# A nanobody against a helical surface of a phage head protein

A charged protein surface is already well served by water. A binder that covers it must replace the hydrogen bonds it displaces and fit whatever nonpolar surface lies between the charges. The target here, a phage major head subunit gpT-like protein from Verrucomicrobiaceae, posed this problem with a sequence rich in aspartate and glutamate.

Target sequence: MSAIHKALIEAIVYLVVAEGSDDRKDDDVRALESVFAELGRATSNELDCLFAAVRAELKETQNPARVDALESIIDSLSD

Starting nanobody: QVQLQESGGGLVQPGGSLRLSCAASGTDSPLLILGWYRQAPGKERELVASINERGRTKYAESVEGRFTISRDNVKNTLYLQMNSLKPEDTAMYYCRDKVDNSWGQGTQVTVSS

This is the structural model for those sequences.
């Protein structure tokens, strides 16, 4: 797995599962929306590579919050 | 590679109900994210509903409140209960494994007087 893909995945997971004050949650949502907006401009090949990395992470974890975050990457970008 | 087979389509009057089934085979791994899609003639294929392995669901706005997606993890089967059917629900319905990006062959639903 590329270090770039791992770093991106961990940043997204952090933003999805992070807890905090209402102000922090609003900031995290805006950051996440910005990340997905940029990923929405990615080529099909770039998304295929990212999805392969996400699938590999799904095989390595049973943590429910992390699984939900990883699945949201696929759901948000595949439709 | 997952093999998916839809069934349960047919002809129904407006206001009627149908239950679609999708049987999955060809894998030992758990199916994580499954979805129903539909394509009406001359239109693009659209998401109808999806469900993850824990039962978290999403619905298209046009079907929310009328359709219910569910799954049976013991039988490896995905379901779509369609109530209060309208003529605009007429389409070919496909099931999909979103993680494997596998599609079934489709089952026709026709809502007509």
């Amino acid at each position: 797995m590329s270090a770039i893909h791992k770093a991106l995945i961990e940043a997204i997971v952090y933003l999805v599962v992070a807890e905090g004050s209402d102000d922090r949650k609003d900031d995290d949502v805006r950051a996440l929306e910005s990340v997905f907006a940029e990923l929405g401009r990615a080529t099909s090949n770039e998304l295929d590579c990212l999805f392969a990395a996400v699938r590999a992470e799904l095989k390595e974890t049973q943590n429910p919050a992390r699984v939900d975050a990883l699945e949201s990457i696929i759901d948000s970008l595949s439709d | 590679q997952v093999q998916l087979q839809e069934s349960g389509g047919g002809l129904v009057q407006p206001g009627g109900s149908l239950r679609l089934s999708c049987a999955a085979s060809g894998t030992d791994s758990p199916l994580l994210i499954l979805g129903w899609y539909r394509q009406a003639p001359g239109k693009e294929r659209e998401l109808v509903a999806s469900i993850n392995e824990r039962g978290r669901t999403k619905y298209a706005e046009s079907v929310e409140g009328r359709f219910t997606i569910s799954r049976d993890n013991v039988k490896n089967t995905l379901y779509l209960q369609m109530n209060s059917l309208k003529p605009e629900d007429t389409a070919m319905y496909y099931c999909r494994d979103k993680v494997d990006n596998s599609w079934g062959q489709g089952t026709q639903v026709t809502v007509s007087s």

All structures were computer models, and the effects on binding were predicted from them rather than measured. Each round edited the template, meaning the best design up to that point. Residues are numbered sequentially along each chain, without an antibody scheme, and belong to the nanobody unless assigned to the target.

## The three binding loops

Round 1 changed Leu32 to Tyr in CDR1, Arg54 to Gln in CDR2 and Lys98 to Arg in CDR3. The starting design could not be placed reliably on the target, so the old residues had no assignable partners. The variant ranked lower, and its placement was also uncertain.

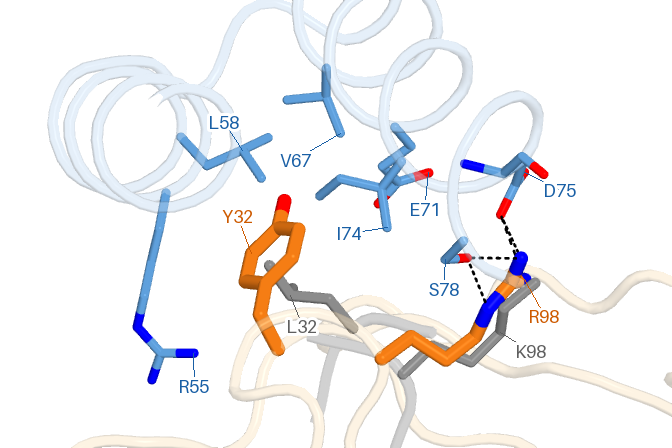
Lys98 to Arg and Leu32 to Tyr, with old side chains gray, new ones orange, and target residues, including Arg55, Leu58 and Glu71, blue. These views use one predicted model apiece and draw its polar contacts as dashes; the text counts only contacts that most of the models share.

Round 2 changed Ile33 to Asn in CDR1 and Lys58 to Tyr in CDR2, making one position polar and the other aromatic. The predicted effect was negative, with no dependable contacts to explain it.

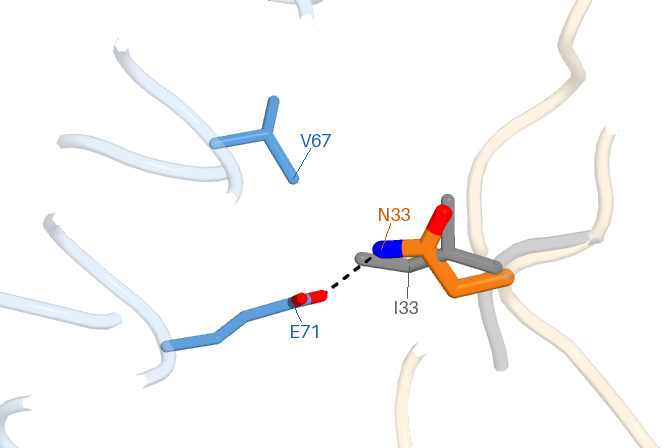
Ile33 to Asn with target Val67 and Glu71, the old binder overlaid on the new pose.

In round 3, Ile33 to His was paired with Asn52 to Lys, which added a positive charge to CDR2. This design came out behind in the prediction. Extra charge opposite to the target's was not enough to define a binding mode.

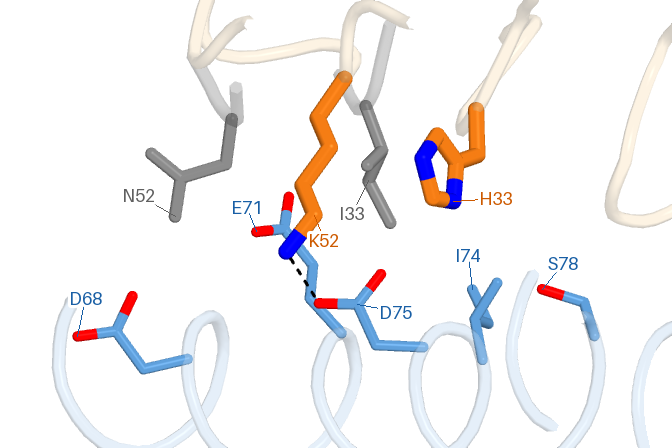
Ile33 to His and Asn52 to Lys with target Asp68, Glu71 and Asp75.

Round 4 combined Leu32 to Phe, Arg54 to Asp and Lys98 to Leu, removing two basic side chains and adding an acid. The result was a poorer predicted binder, whose uncertain position left the cause open.

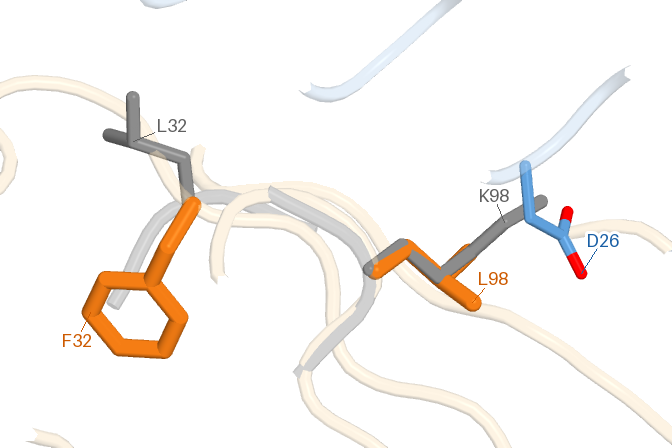
Lys98 to Leu and Leu32 to Phe with target Asp26, the old binder overlaid on the new pose.

Round 5 conserved a charge with Arg54 to Lys and removed a side chain with Lys98 to Gly. It ranked lower and offered no trustworthy interface, so the starting design remained the template.

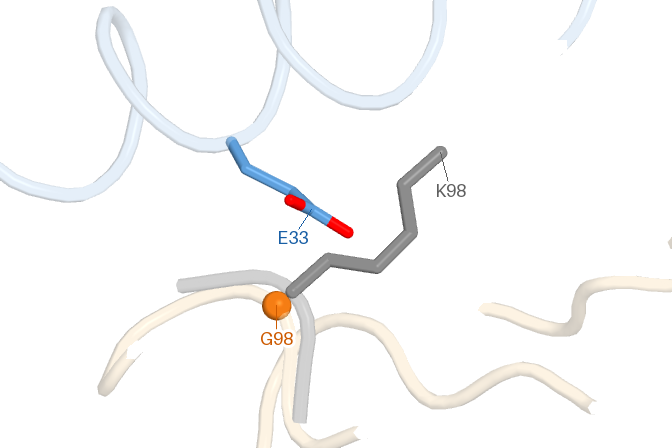
Lys98 to Gly with target Glu33, the old binder overlaid on the new pose.

Round 6 changed Ile33 to Leu in CDR1 and Asp100 to Glu in CDR3, neither of which had an established partner. The predicted effect was positive, and both edits entered the template. The nanobody now took a defined position, with Leu33 against target Asp75 and Glu100 just reaching target Arg55 and Lys59. Moving the branch point at position 33 may have eased packing, and the longer acid may have reached the basic residues more readily, but the two effects were not separated.

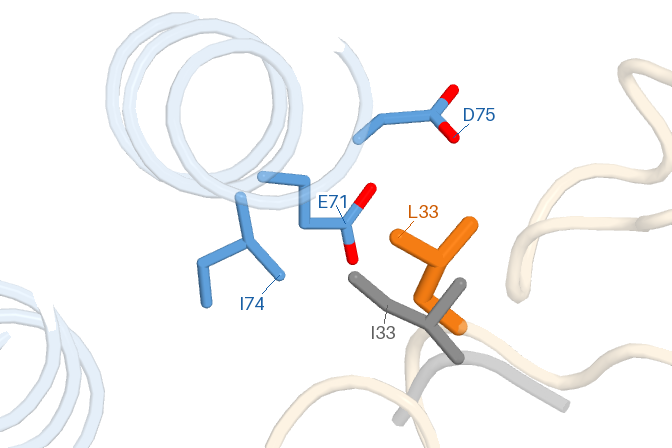
Ile33 to Leu with target Glu71, Ile74 and Asp75.

## CDR2 and its neighbours along the acidic helix

Round 7 changed Asn52 to His and Arg56 to His. Asn52 had grazed target Asp68 and Glu71, and Arg56 had made light contact with target Glu71 and Asp75. The modelled interface deteriorated. Both histidines lay against target Val67, with His52 hydrogen-bonded to the backbone of target Leu58, and His56 to target Asp68 and the backbone of target Pro64. The nanobody had shifted, however. Although it gained other contacts, Leu32, Leu33 and framework Tyr37 parted from target Leu58, Asp75 and Asp79, respectively. The new bonds apparently did not repay that displacement.

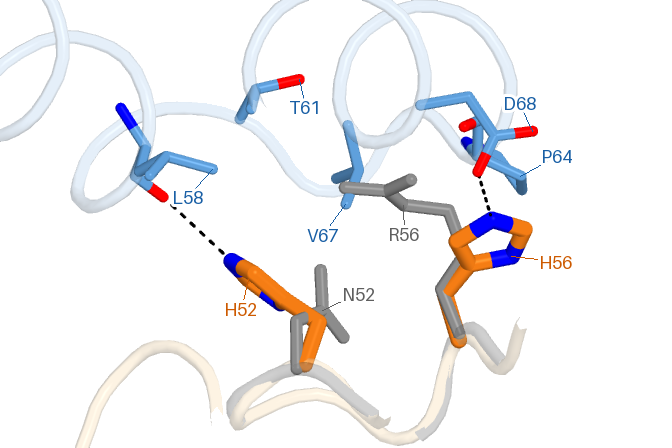
Arg56 to His and Asn52 to His with target Leu58, Pro64, Val67 and Asp68, the old binder overlaid on the new pose.

Round 8 changed Leu33 to His, where the leucine had rested on target Asp75, and Arg54 to Lys, where the arginine had formed a salt bridge with target Asp68. The variant ranked far lower and lost its defined position. Since lysine retained the charge, disturbed packing at position 33 was a plausible but unproven cause.

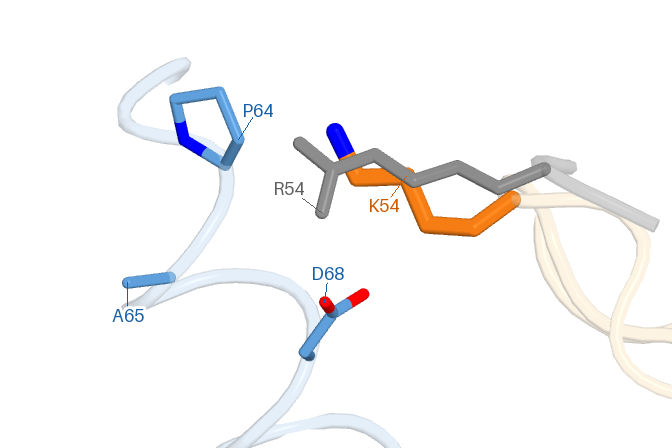
Arg54 to Lys with target Pro64, Ala65 and Asp68, the variant overlaid on the earlier pose.

Round 9 brought Leu32 to Phe, Ser50 to Lys and, in CDR3, Arg96 to Asp. Leu32 had leaned on target Leu58, Ser50 had brushed target Asp75, and Arg96 had paired with target Asp79. The predicted effect was strongly negative, and no reliable interface remained. Repulsion between Asp96 and target Asp79 could have contributed, as could crowding by either enlarged side chain.

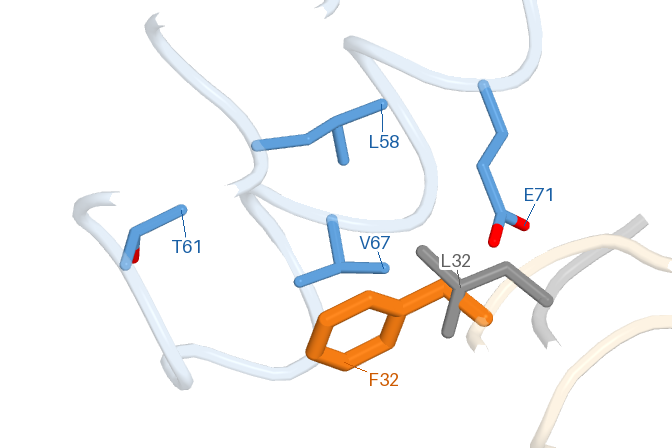
Leu32 to Phe with target Leu58, Thr61, Val67 and Glu71.

## The surface from target Arg55 to Asp79

In round 10, Leu32 to Tyr and Arg54 to Asn replaced the partners of target Leu58 and Asp68, respectively. The design came out far behind in the prediction and could not be placed with confidence. An aromatic ring may have fitted poorly at position 32, although such rings had only been tried alongside other edits.

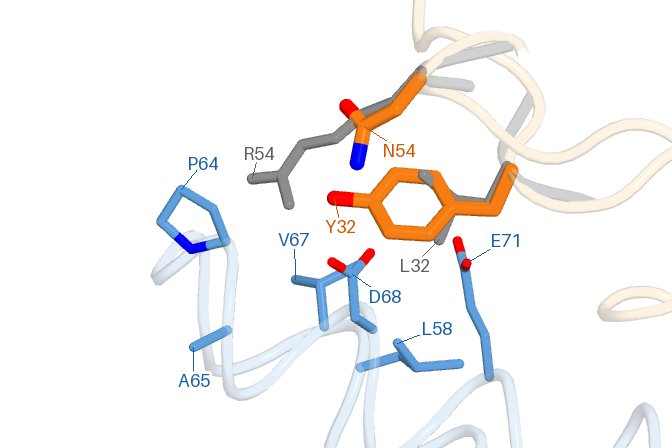
Leu32 to Tyr and Arg54 to Asn with target Leu58, Val67 and Asp68, the variant overlaid on the earlier pose.

Round 11 changed Leu32 to Arg beside target Leu58, and Lys98 to Tyr, removing salt bridges to target Asp75 and Asp79. This was a much poorer predicted binder, without a settled orientation. A bulky ring at position 98 may have been hard to accommodate, but no contacts were available to confirm it.

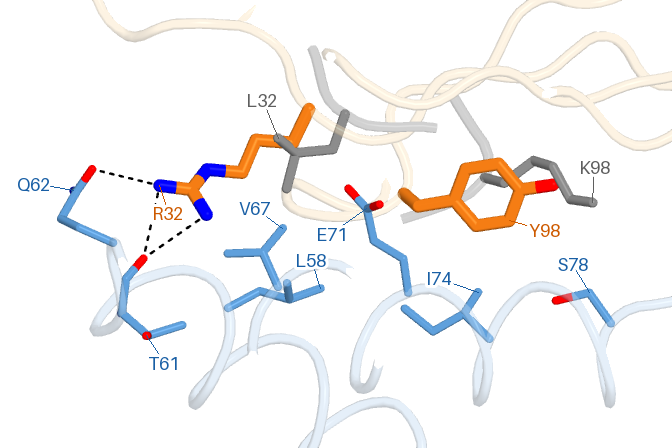
Leu32 to Arg and Lys98 to Tyr with target Leu58, Glu71, Ile74 and Ser78.

Round 12 combined Leu33 to Val, Asn52 to Tyr and Arg54 to Val. Leu33 had covered part of target Asp75, Asn52 had skimmed target Asp68 and Glu71, and Arg54 had paired with target Asp68. The variant ranked far lower, and its placement became uncertain. Valine branches next to the backbone, like the original isoleucine, and may have undone the fit at position 33. Tyrosine may also have crowded CDR2.

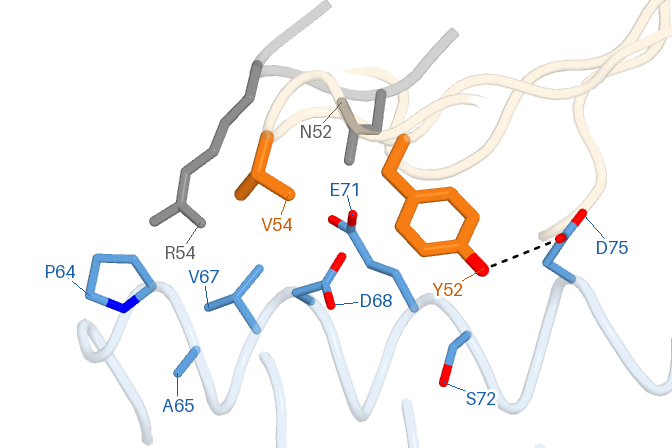
Asn52 to Tyr and Arg54 to Val with target Pro64, Asp68, Glu71 and Asp75.

Round 13 changed Lys58 to His and Glu100 to Trp. The nanobody's Lys58 had formed a salt bridge with target Asp75, while Glu100 had lain at the fringe of target Arg55 and Lys59. The modelled interface deteriorated sharply and was no longer well defined. Each edit removed a charge complementary to its surroundings, so either could have been responsible.

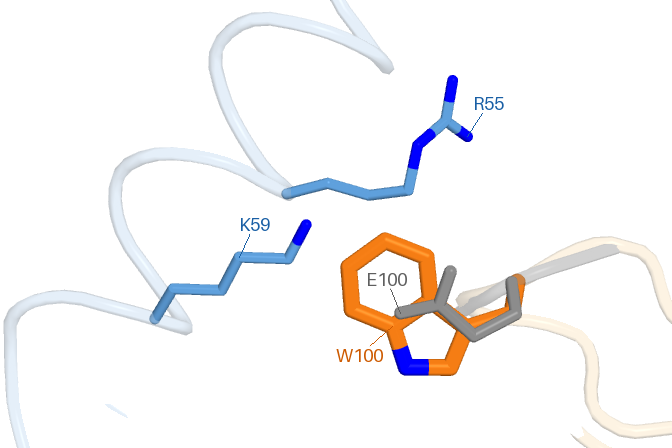
Glu100 to Trp with target Arg55 and Lys59, the variant overlaid on the earlier pose.

Round 14 shortened three side chains: Asn52 to Gly and Arg54 to Thr near target Asp68, and Val99 to Gly in CDR3. Val99 had nestled among target Arg55, Leu58 and Ile74, its backbone hydrogen-bonded to that arginine. The design fell far behind in the prediction, with no dependable binding mode. Loss of the valine's nonpolar surface was a likely contributor, and the glycines may have loosened both loops.

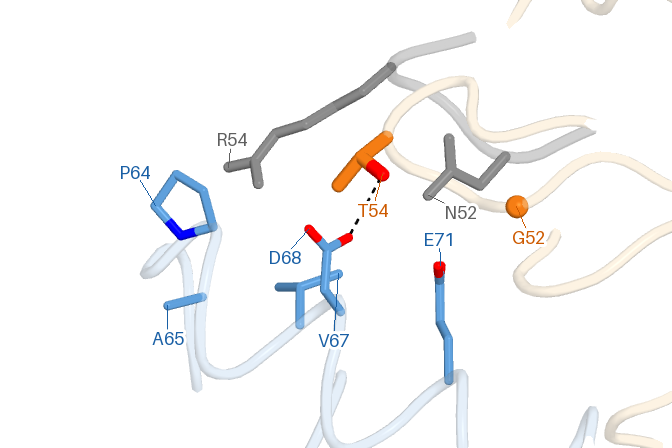
Arg54 to Thr and Asn52 to Gly with target Pro64, Val67, Asp68 and Glu71.

## The loops facing target Asp68, Glu71 and Ile74

Round 15 changed Ser50 to Thr, Asn52 to Ser and Glu53 to Ser, all in CDR2. The first two residues had made only glancing contacts, whereas Glu53 had sat close to the like charges of target Asp68 and Glu71. The modelled interface improved greatly, and this design became the template.

Ser53 hydrogen-bonded to target Glu71 through both its side chain and its backbone, while Thr50 and Ser52 stayed in marginal contact. Elsewhere, Leu33 reached target Ile74, Lys98 bonded to target Ser78, and Arg56 took over from Arg54 as the salt-bridge partner of target Asp68. Exchanging a repelled carboxylate for a small hydrogen-bond donor was the most natural explanation, although that edit was never tested alone.

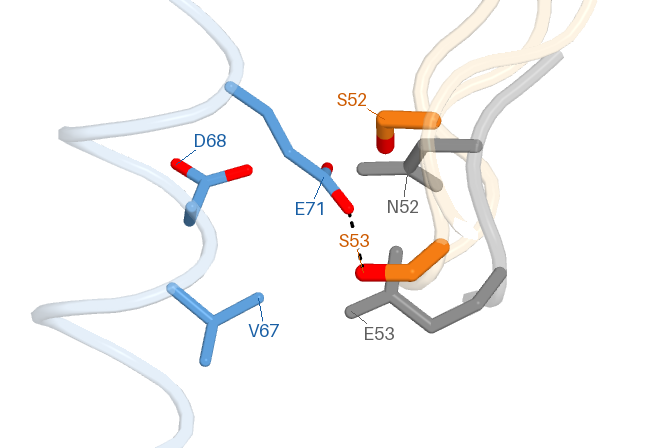
Glu53 to Ser and Asn52 to Ser with target Val67, Asp68 and Glu71.

In round 16, Ser53 to Met removed the hydroxyl bonded to target Glu71, and Val99 to Ala trimmed the side chain among target Arg55, Leu58 and Ile74. The predicted effect was strongly negative, leaving the nanobody without a reliable position. The lost hydrogen bond, the reduced packing or both may have accounted for it.

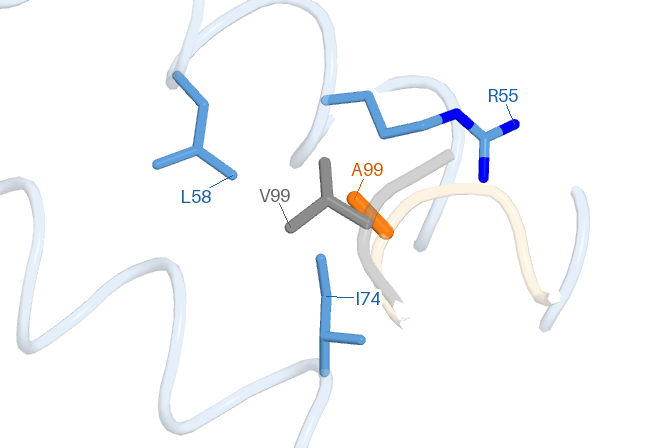
Val99 to Ala with target Arg55, Leu58 and Ile74.

Round 17 changed Arg54 to Ser and Lys98 to Leu. Arg54 had been lying against target Pro64 and Asp68, while Lys98 had salt bridges to target Asp75 and Asp79 and a hydrogen bond to target Ser78. The variant came out ahead in the prediction and became the template.

Ser54 hydrogen-bonded to target Asp68, and the backbone of Leu98 to target Arg55. Further bonds joined the Leu33 backbone to target Glu71, and Lys58 to the backbone of target Asp75. Tyr37 and Arg96 lost their polar links to target Asp79, and Val99 lost its packing against target Arg55. Exposed salt bridges compete with water and often yield little, so the new hydrogen bonds may have been worth more. Leu98 had also appeared in the lower-ranked design of round 4, a reminder that a combined result does not judge each edit.

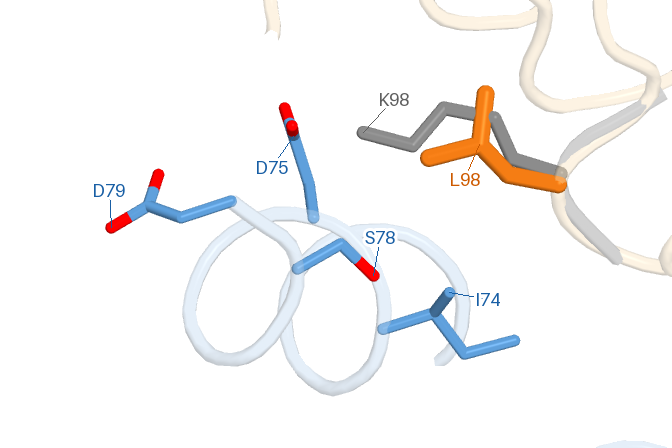
Lys98 to Leu with target Ile74, Asp75, Ser78 and Asp79.

Round 18 changed Leu32 to Arg and Ser52 to Val. The leucine had contacted target Leu58 and Glu71, and the serine had just reached target Asp68 and Glu71. The ranking was essentially unchanged, and the template was kept. Arg32 lay along target Val67 and Glu71, Val52 met the same glutamate, and Val99 regained its packing with target Arg55. These gains seemed to be offset by the loss of Thr50 packing against target Asp75 and of the hydrogen bonds from Ser54 and Arg56 to target Asp68.

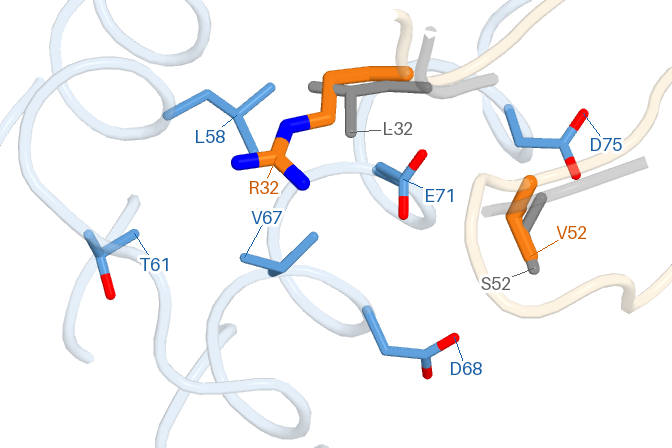
Leu32 to Arg and Ser52 to Val with target Leu58, Val67, Asp68 and Glu71.

Round 19 changed Ser53 to Leu and Ser54 to Met, replacing the residues hydrogen-bonded to target Glu71 and Asp68. The result was a much poorer predicted binder with no trustworthy placement. Larger nonpolar groups probably crowded these carboxylates while offering them no side-chain hydrogen bonds.

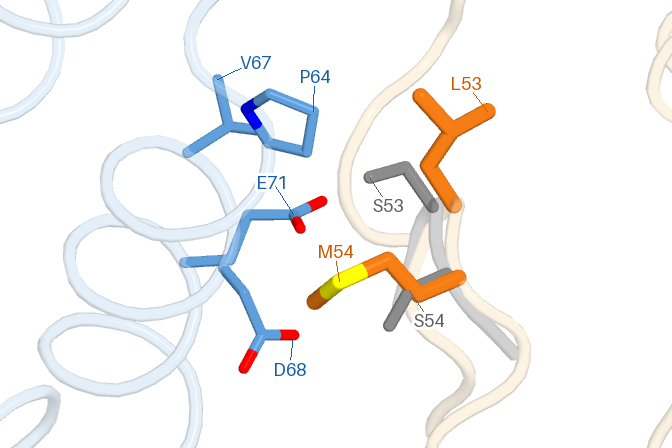
Ser53 to Leu and Ser54 to Met with target Pro64, Val67, Asp68 and Glu71, the variant overlaid on the earlier pose.

## The whole interface

The best design was that of round 17, which ranked far higher than the start and had a confidently modelled interface. It carried Ile33 to Leu, Ser50 to Thr, Asn52 to Ser, Glu53 to Ser, Arg54 to Ser, Lys98 to Leu and Asp100 to Glu.

Final nanobody: QVQLQESGGGLVQPGGSLRLSCAASGTDSPLLLLGWYRQAPGKERELVATISSSGRTKYAESVEGRFTISRDNVKNTLYLQMNSLKPEDTAMYYCRDLVENSWGQGTQVTVSS

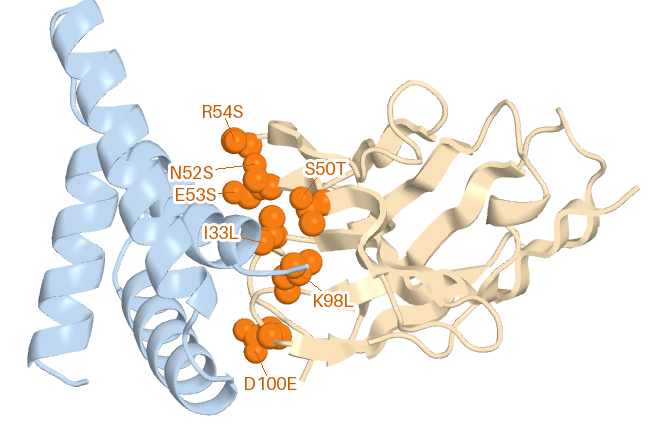
The final complex, with the target pale blue, the nanobody pale orange and the side chains that differ from the start as orange spheres.

The predictions favored a CDR2 that supplied hydrogen-bond donors to the target's acidic helix. Small serines at positions 53 and 54 met target Glu71 and Asp68, and Thr50 met target Asp75. Long basic side chains completed the match, Arg56 pairing with target Asp68 and Asp75, and Lys58 with target Asp75.

Beside this polar strip, they favored aliphatic side chains of moderate size: Leu32 and Val99 against target Leu58, and Leu33 against target Glu71, Ile74 and Asp75. Position 32 also tolerated arginine in one combination. The backbone at positions 98 and 99 held target Arg55, while framework Tyr37 and Leu47 rested against target Asp79. Positive charge at positions 54 and 98 was dispensable in the final setting.

The predictions disfavored designs with an acid at position 53, large nonpolar residues at 53 and 54, aromatic rings at 32, polar residues at 33 or a side chain smaller than valine at 99. Because every round combined edits, each of these preferences remained an inference.